# Side-chain changes in a minibinder against the phosphohistidine phosphatase SixA

The target was SixA from Dichelobacter nodosus.

Target sequence: MKRLIFWRHAEAGIGIGLSDLERTLSDEGQNQAKATAEWLRPFKSLPIYCSPSVRGQQTAAHLGKPVTIKELSPDEDLNTVFQALSKIKDSAIIVGHMPWIGRVVSELLGTPGGYLPFGYSEAVCLQSEDGVTWKMIARFNGETGQRTL

Starting binder sequence: PFEAVRAALREAAPLISMRKLRIIVDDFLVMPEMLAYDPDYYFSVSSGMSPEQKEALARLLDALKREVPSMTREEADRILEEVEREQ

Computed backbone of the complex, before any changes:
């Protein structure tokens, strides 16, 4: 049994004078990330893999210290993301970005070519018995506090 | 057909790489409603652009919002190939 938790970064500011990768969380984004991290506390022993973006790193930091994977960057193509994820052999938390994070989850759930919408700091927990077939077992929206168990 | 998207892509192609334009079009084909209203997407995609590039991008995003809902992937691919050949 394997669990992958997909966690979209929390709200970031416009980042005047910063590159896209350097944009930081807003004050509201910090609150969103904190809320999701509290919900994720039962999973804090899992490794956290994260985009190199500051907004992703700041989001993940509310739960633990992430391992950076360059291929989880914003605007990354779907095949590159899947190749990077294929190297993760056990349960993990993946901090990333729309659009690719929503596309990845949709593909794993068996809806190729679609997407699952993610709110800011939304976490989606997928579970697989065989590493091929996935189901959603839990979801938490850090922006609204809405959840399913 | 799709004259707003064709015109916007032709205007953008000298300013923004075809690789990036293809990614943006593909994103809108898959999730047009979400991207039309996601400010994080705009900030991410427009990062580091000149004012001229941002104007071309804004017109492209507006055209995609209007026309992509009625566009097939095959039609989008044909338009992108046509614009690329003109470069």
């Amino acid at each position: 049994m394997k669990r992958l938790i997909f966690w979209r970064h929390a709200e970031a500011g416009i980042g005047i004078g910063l590159s896209d990768l350097e944009r930081t969380l807003s004050d509201e984004g910090q609150n969103q990330a904190k809320a999701t991290a509290e919900w994720l506390r039962p999973f804090k022993s899992l490794p956290i893999y994260c985009s190199p973006s500051v907004r992703g790193q700041q989001t993940a930091a509310h739960l633990g210290k992430p391992v950076t994977i360059k291929e989880l960057s914003p605007d990354e193509d779907l095949n590159t993301v899947f190749q990077a994820l294929s190297k993760i052999k056990d349960s993990a938390i993946i901090v990333g970005h729309m659009p690719w994070i929503g596309r990845v989850v949709s593909e794993l759930l068996g809806t190729p070519g679609g997407y699952l919408p993610f709110g800011y700091s939304e976490a989606v927990c997928l579970q697989s018995e065989d590493g091929v077939t996935w189901k959603m077992i839990a979801r938490f929206n850090g922006e609204t506090g809405q959840r399913t168990l | 057909p799709f004259e707003a998207v064709r015109a916007a892509l032709r205007e953008a192609a000298p300013l923004i790489s075809m690789r990036k334009l293809r990614i943006i079009v593909d994103d809108f084909l898959v999730m047009p409603e979400m991207l039309a209203y996601d400010p994080d997407y705009y900030f991410s995609v427009s990062s580091g652009m000149s004012p001229e590039q941002k104007e071309a991008l804004a017109r492209l995003l507006d055209a995609l919002k209007r026309e992509v809902p009625s566009m097939t992937r095959e039609e989008a691919d044909r338009i992108l190939e046509e614009v690329e050949r003109e470069q």

All structures and binding effects described here were predicted by computation rather than measured.

## Asp38→Lys

In the Asp38→Lys variant, predicted recognition of the target was poorer than in the starting design. Asp38, in a binder loop, had formed a salt bridge with target Arg8 and a hydrogen bond to target Tyr120. Lysine reversed the charge and probably repelled the arginine, although the candidate could not be placed reliably on SixA.

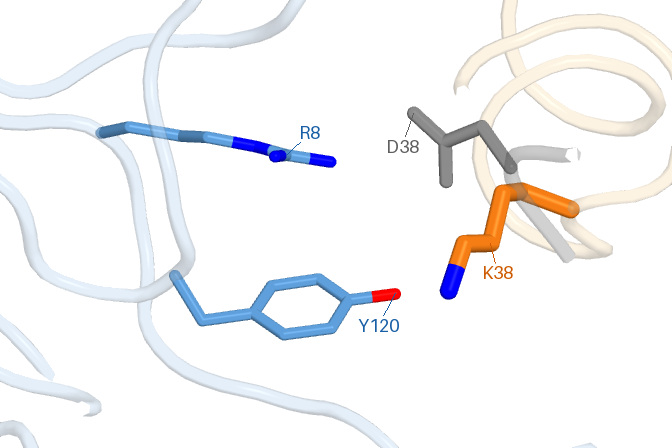
Asp38→Lys, with the old side chain in gray, the new one in orange, and target Arg8 and Tyr120 in blue. Each close-up shows one of several predicted models, with close polar atoms joined by dashes; a bond that most other predictions lack is treated as absent in the text.

## Asp40→Tyr

The computed effect of Asp40→Tyr on affinity was detrimental. Asp40, in the binder's fourth helix, had formed salt bridges with target Arg23 and Arg55. No dependable complex emerged with tyrosine, plausibly because a bulky, neutral ring could not replace a carboxylate between positive charges.

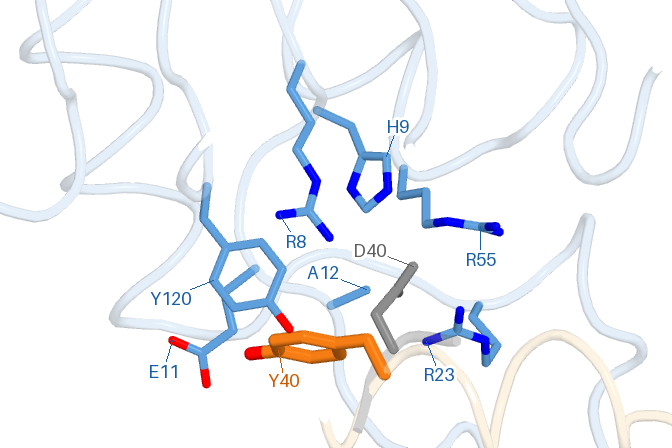
Asp40→Tyr, overlaid on the earlier design's pose, with target residues including Arg8, Arg23 and Arg55.

## Ser47→Ala

Introduced into this binder, Ser47→Ala was a predicted setback for binding. The loop serine had rested against target Asp20 and hydrogen-bonded to its backbone. Loss of the hydroxyl may have mattered, but the candidate's position was too uncertain to show new contacts.

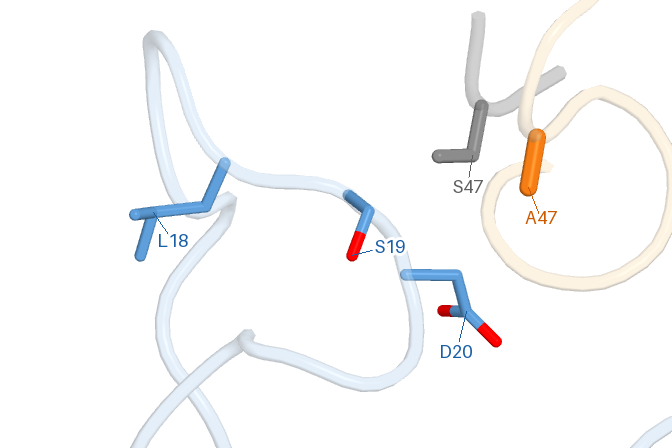
Ser47→Ala beside target Leu18, Ser19 and Asp20.

## Asp38→Glu

Binding was modelled for Asp38→Glu, and the change hurt it. Glutamate kept the charge that had paired with target Arg8, yet no trustworthy arrangement was found. Because glutamate is longer by a methylene group, the result suggested that reach mattered here as well as charge.

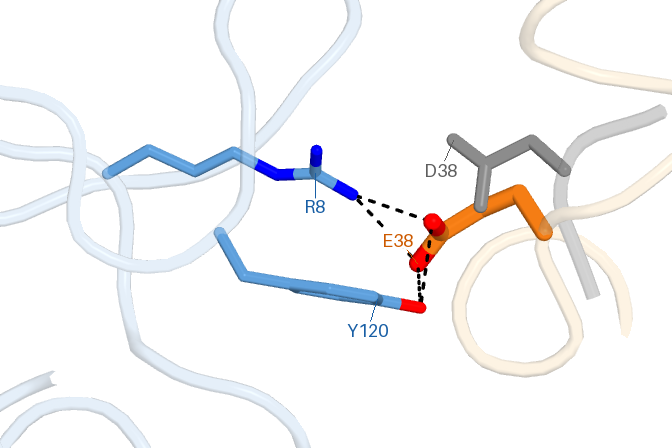
Asp38→Glu with target Arg8 and Tyr120.

## Asp26→Glu and Asp38→Ala

The variant with Asp26→Glu and Asp38→Ala, modelled with the target, was seemingly a weaker binder. The former change lengthened a second-helix side chain that had paired with target Arg103; the latter removed the carboxylate that had engaged target Arg8 and Tyr120. The binding geometry was unresolved. Earlier results cast suspicion on position 38, but neither change was isolated.

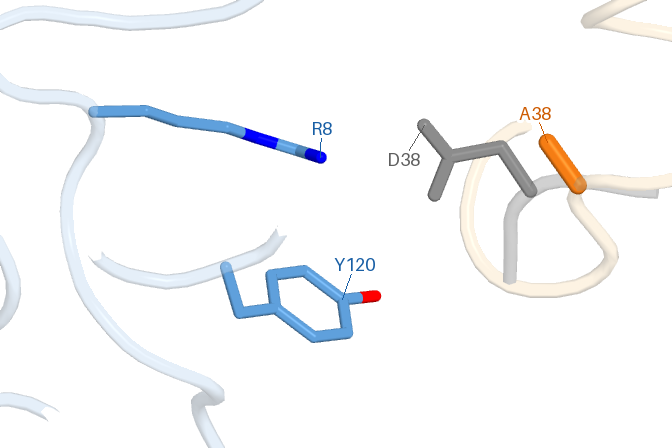
Asp38→Ala, superimposed on the earlier design's pose, with target Arg8 and Tyr120.

## Ile23→Val

Relative to the running best, Ile23→Val did not appreciably alter the predicted association with the target. Ile23, in the binder's second helix, had only grazed target Asp75, so little was lost when the smaller valine made no lasting contact. Binder Ser44 gained a hydrogen bond to target Arg55. The starting design remained the running best.

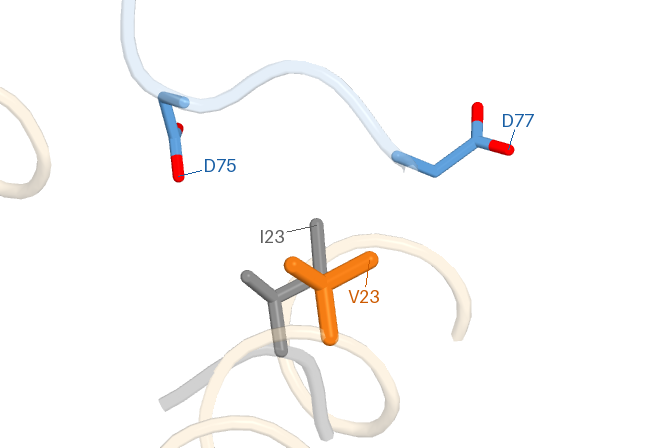
Ile23→Val near target Asp75 and Asp77.

## Ile23→Arg and Phe43→Leu

In the variant with Ile23→Arg and Phe43→Leu, predicted recognition of the target was far better. The new arginine lay against target Asp75, forming a salt bridge with its side chain and a hydrogen bond to its backbone. Binder Lys20 also paired with that aspartate. In the fourth helix, Leu43 kept the phenylalanine's contact with target Ile14 and also reached the target's own Arg23. Binder Ser44 gained a hydrogen bond to target Arg55, while binder Ser47 lost its bond to target Asp20.

Bringing positive charge to an acidic patch was a likely explanation, although the credit could not be divided between the changes. Both were carried forward.

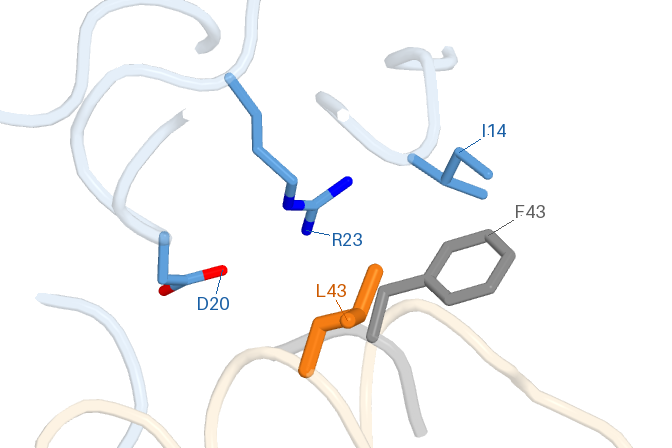
Phe43→Leu with target Ile14, Asp20 and Arg23.

## Arg23→Tyr and Asp38→Glu

The expected effect of Arg23→Tyr with Asp38→Glu on affinity was severely detrimental. Tyrosine removed the charge facing target Asp75, and glutamate repeated an unfavorable lengthening opposite target Arg8. Either or both could have been responsible, and no reliable complex was available to inspect.

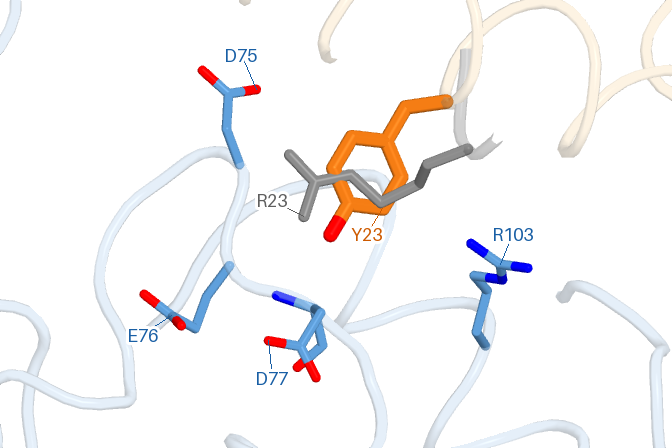
Binder Arg23→Tyr with target Asp75, Glu76, Asp77 and Arg103.

## Arg19→Ser and Met31→Arg

Introduced together, Arg19→Ser and Met31→Arg were a major setback for predicted binding. Serine gave up a salt bridge from the second helix to target Asp77. The loop methionine had nestled against target Pro99, Arg103 and Tyr115, whereas arginine retained only Tyr115. Binder Val30 and Met34 also lost contact with target Gly114 and Met98, respectively. Both the missing charge pair and a new positive charge near target Arg103 may have contributed.

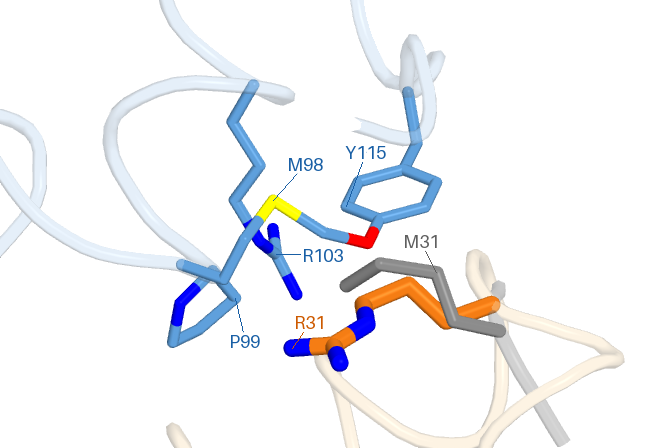
Met31→Arg among target Met98, Pro99, Arg103 and Tyr115.

## Glu33→Pro

Binding was computed for Glu33→Pro, and the change helped it. Neither residue at this third-helix position touched the target consistently, and binder Val30 and Leu43 lost contact with target Gly114 and Ile14, respectively. The contacts therefore did not explain the gain. Proline restricts the backbone and may have steadied the start of the helix. This candidate became the running best.

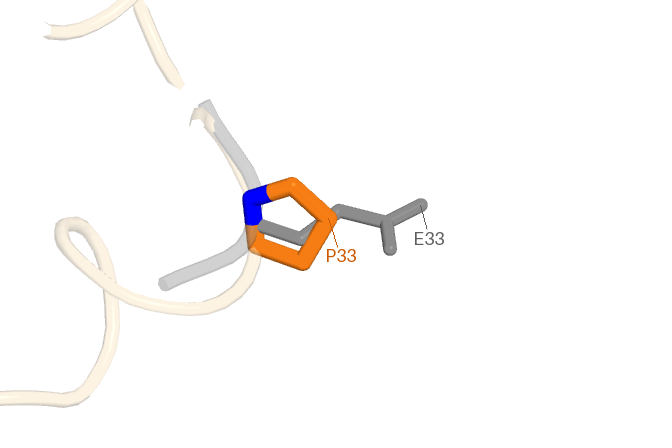
Glu33→Pro, with no target residue close enough to be drawn.

## Leu43→Trp and Ser47→Ala

Modelled in complex with SixA, the variant with Leu43→Trp and Ser47→Ala appeared to be a much weaker binder. Tryptophan kept leucine's contact with target Arg23 and added target Ile14, while alanine, like serine, only brushed target Asp20. Binder Asp38 gained a hydrogen bond to target Tyr120, but binder Arg23 lost a salt bridge with target Asp77. The large ring may have shifted the binder, though Ser47→Ala had already been unfavorable alone.

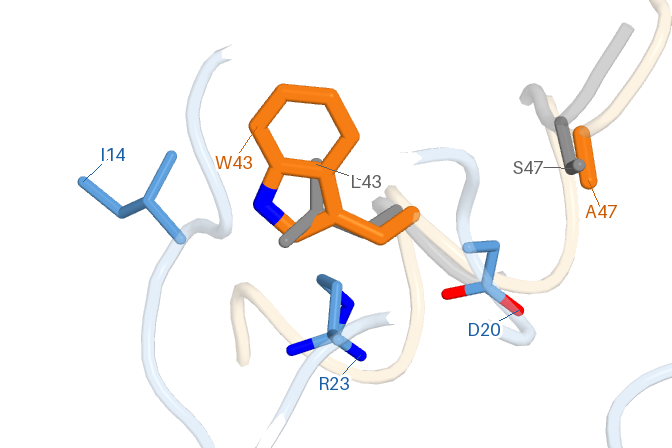
Leu43→Trp and Ser47→Ala with target Ile14, Asp20 and Arg23.

## Leu35→Asp

Relative to the running best, Leu35→Asp greatly strengthened the predicted association. The third-helix leucine had made no persistent contact, whereas aspartate lay against target Met98 and hydrogen-bonded to target Tyr115. Binder Pro32 also settled against target Tyr115 and Pro117, and binder Asp38 regained its hydrogen bond to target Tyr120. A short hydrogen-bond acceptor apparently suited the tyrosine and may have helped seat the neighboring loop. The change was carried forward.

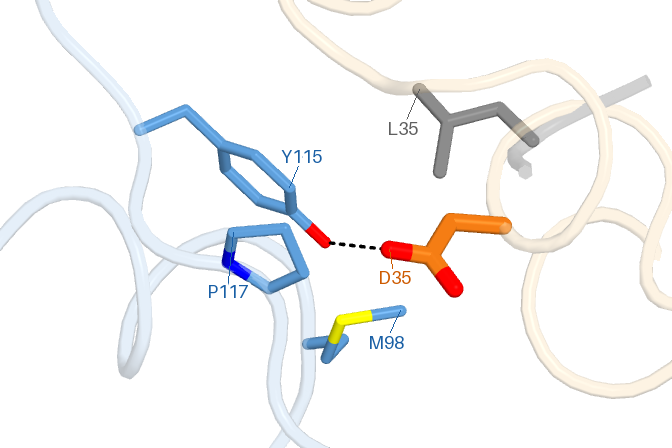
Leu35→Asp with target Met98, Tyr115 and Pro117.

## Phe2→His

In the Phe2→His variant, predicted recognition of the target was intact but no better. Neither side chain in this N-terminal loop engaged SixA steadily, which fitted a neutral result, although binder Ser47 gained contact with target Asp20. The change was not retained.

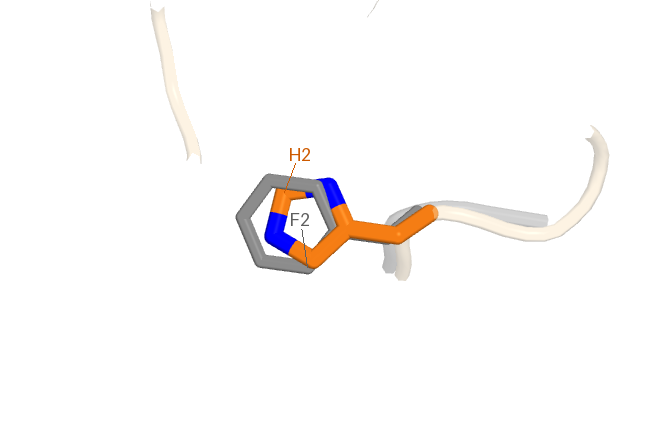
Phe2→His, with no target residue near enough to show.

## Lys20→Ile

The computed effect of Lys20→Ile on affinity was strongly detrimental. The second-helix lysine had formed a salt bridge with target Asp75; isoleucine found no lasting partner. Binder Arg19 also lost its bridge to target Asp77, and packing around target Met98, Pro99 and Pro117 was rearranged. The lysine thus seemed to help hold its helix against the acidic patch.

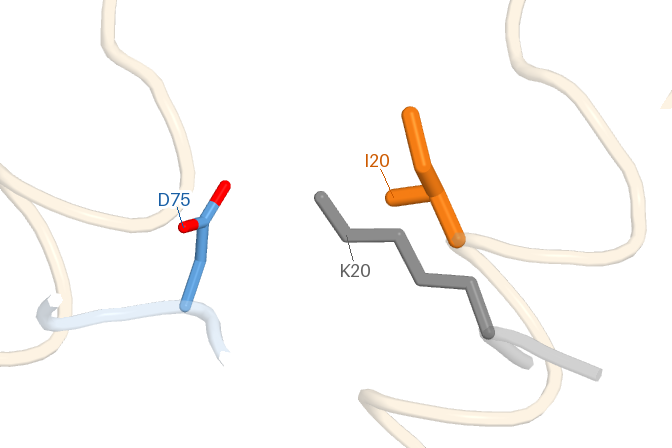
Lys20→Ile opposite target Asp75.

## Asp26→Tyr

Introduced into the running best, Asp26→Tyr was a large setback for modelled binding. Asp26 had been linked to target Arg103 by a backbone hydrogen bond, whereas tyrosine scarcely reached that residue. Binder Arg19 lost its salt bridge to target Asp77, and binder Lys20 and Arg23 lost theirs to target Asp75. The ring may have displaced the helix, at a cost that a restored bond from binder Ser47 to target Asp20 did not offset.

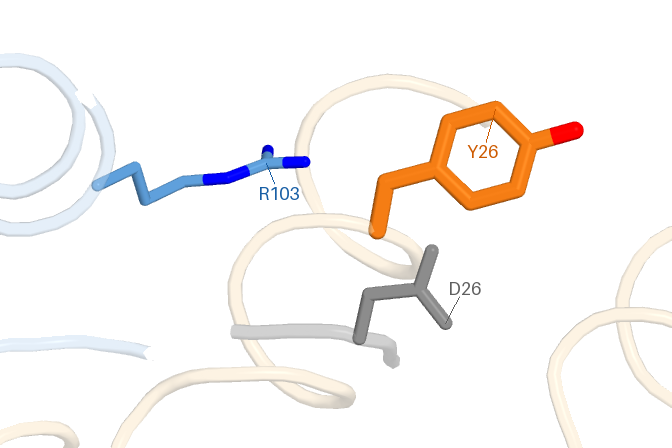
Asp26→Tyr beside target Arg103.

## Arg23→Met

Binding was evaluated for Arg23→Met, which was predicted to hurt it badly. The binder's arginine had formed salt bridges with target Asp75 and Asp77 and a hydrogen bond to the Asp75 backbone. Methionine, long but uncharged, yielded no well-defined complex. This single change supported the inference that the charged, hydrogen-bonding tip mattered more than a long side chain alone.

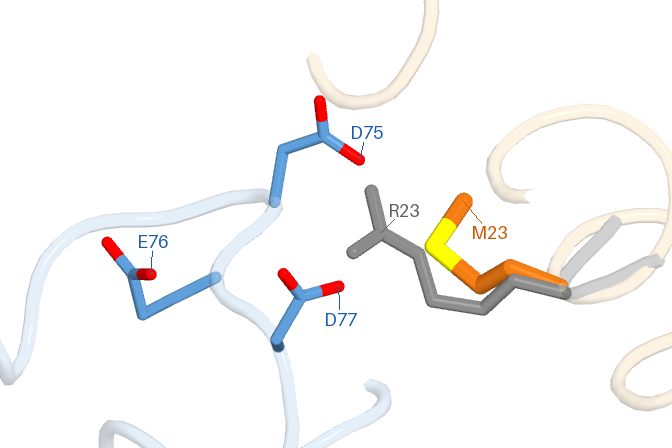
Binder Arg23→Met, overlaid on the earlier design's pose, with target Asp75, Glu76 and Asp77.

## Val30→His

The Val30→His variant, modelled with the target, was seemingly a far weaker binder. Valine, at the end of the second helix, had rested on target Tyr115. Histidine instead touched and hydrogen-bonded to target Arg103. Binder Met31 and Ser47 gained contacts, but binder Asp26, Pro32 and Asp40 lost interactions with target Arg103, Pro117 and Arg8, respectively. The new contacts were apparently worth less than those they displaced.

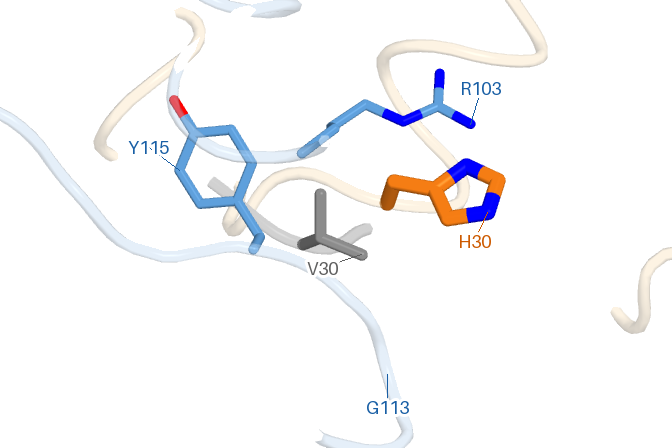
Val30→His with target Arg103, Gly113 and Tyr115.

## Leu43→Glu

Relative to the running best, Leu43→Glu left the predicted association essentially unaltered. Glutamate stayed against target Arg23 but lost target Ile14, while binder Asp38 gained contact with target Met98. A negative charge near the arginine may have compensated for the lost nonpolar contact, although no salt bridge appeared. Leucine was retained.

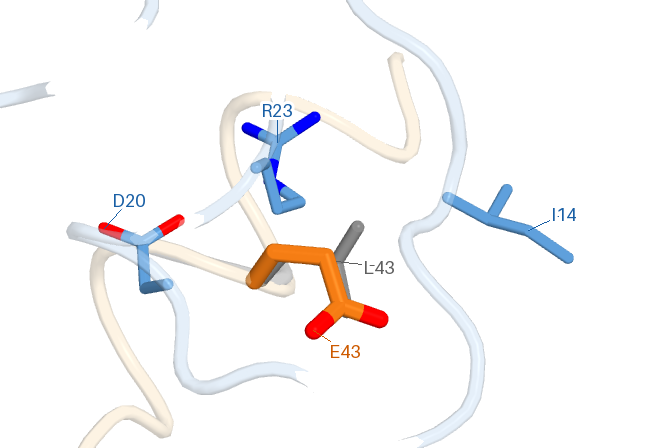
Leu43→Glu with target Ile14, Asp20 and Arg23.

## The design with Ile23→Arg, Glu33→Pro, Leu35→Asp and Phe43→Leu

The best design overall combined these four changes. It was predicted to bind far better than the starting design, and its interface was modelled with confidence.

Final binder sequence: PFEAVRAALREAAPLISMRKLRRIVDDFLVMPPMDAYDPDYYLSVSSGMSPEQKEALARLLDALKREVPSMTREEADRILEEVEREQ

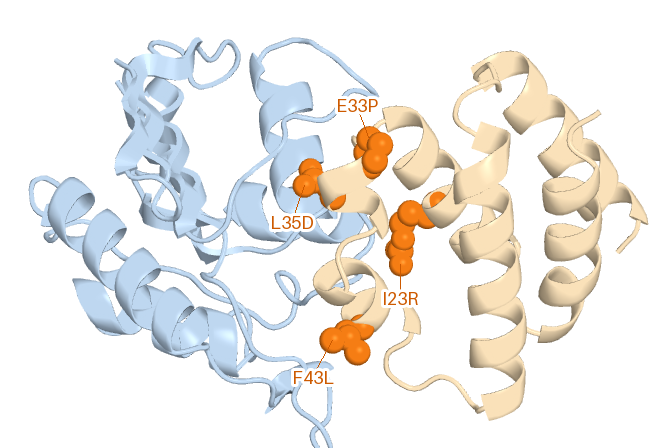
The whole final complex, with the target in pale blue, the binder in pale orange, and side chains that differ from the start as orange spheres.

The predictions favored a binder that matched oppositely charged regions of SixA. Positive side chains at binder positions 19, 20 and 23 met target Asp75 and Asp77. Binder Asp40 met the basic cluster of target Arg8, Arg23 and Arg55, while binder Asp26 and Asp27 engaged target Arg103. At position 38, beside target Tyr120, aspartate was preferred even to glutamate.

The surface formed by target Met98, Pro99, Tyr115 and Pro117 favored nonpolar packing from binder Val30, Met31, Pro32 and Tyr41, together with a hydrogen-bonding aspartate at position 35. Proline was favored at position 33 without steady target contact, and position 43 accepted either leucine or glutamate.

The predictions argued against removing or reversing the paired charges, and against introducing bulky rings at binder positions 26, 30 and 40. They also favored keeping serine at position 47, at least in the starting design. Arginine at position 31 and tryptophan at position 43 remained suspect, since each was tried only alongside another change.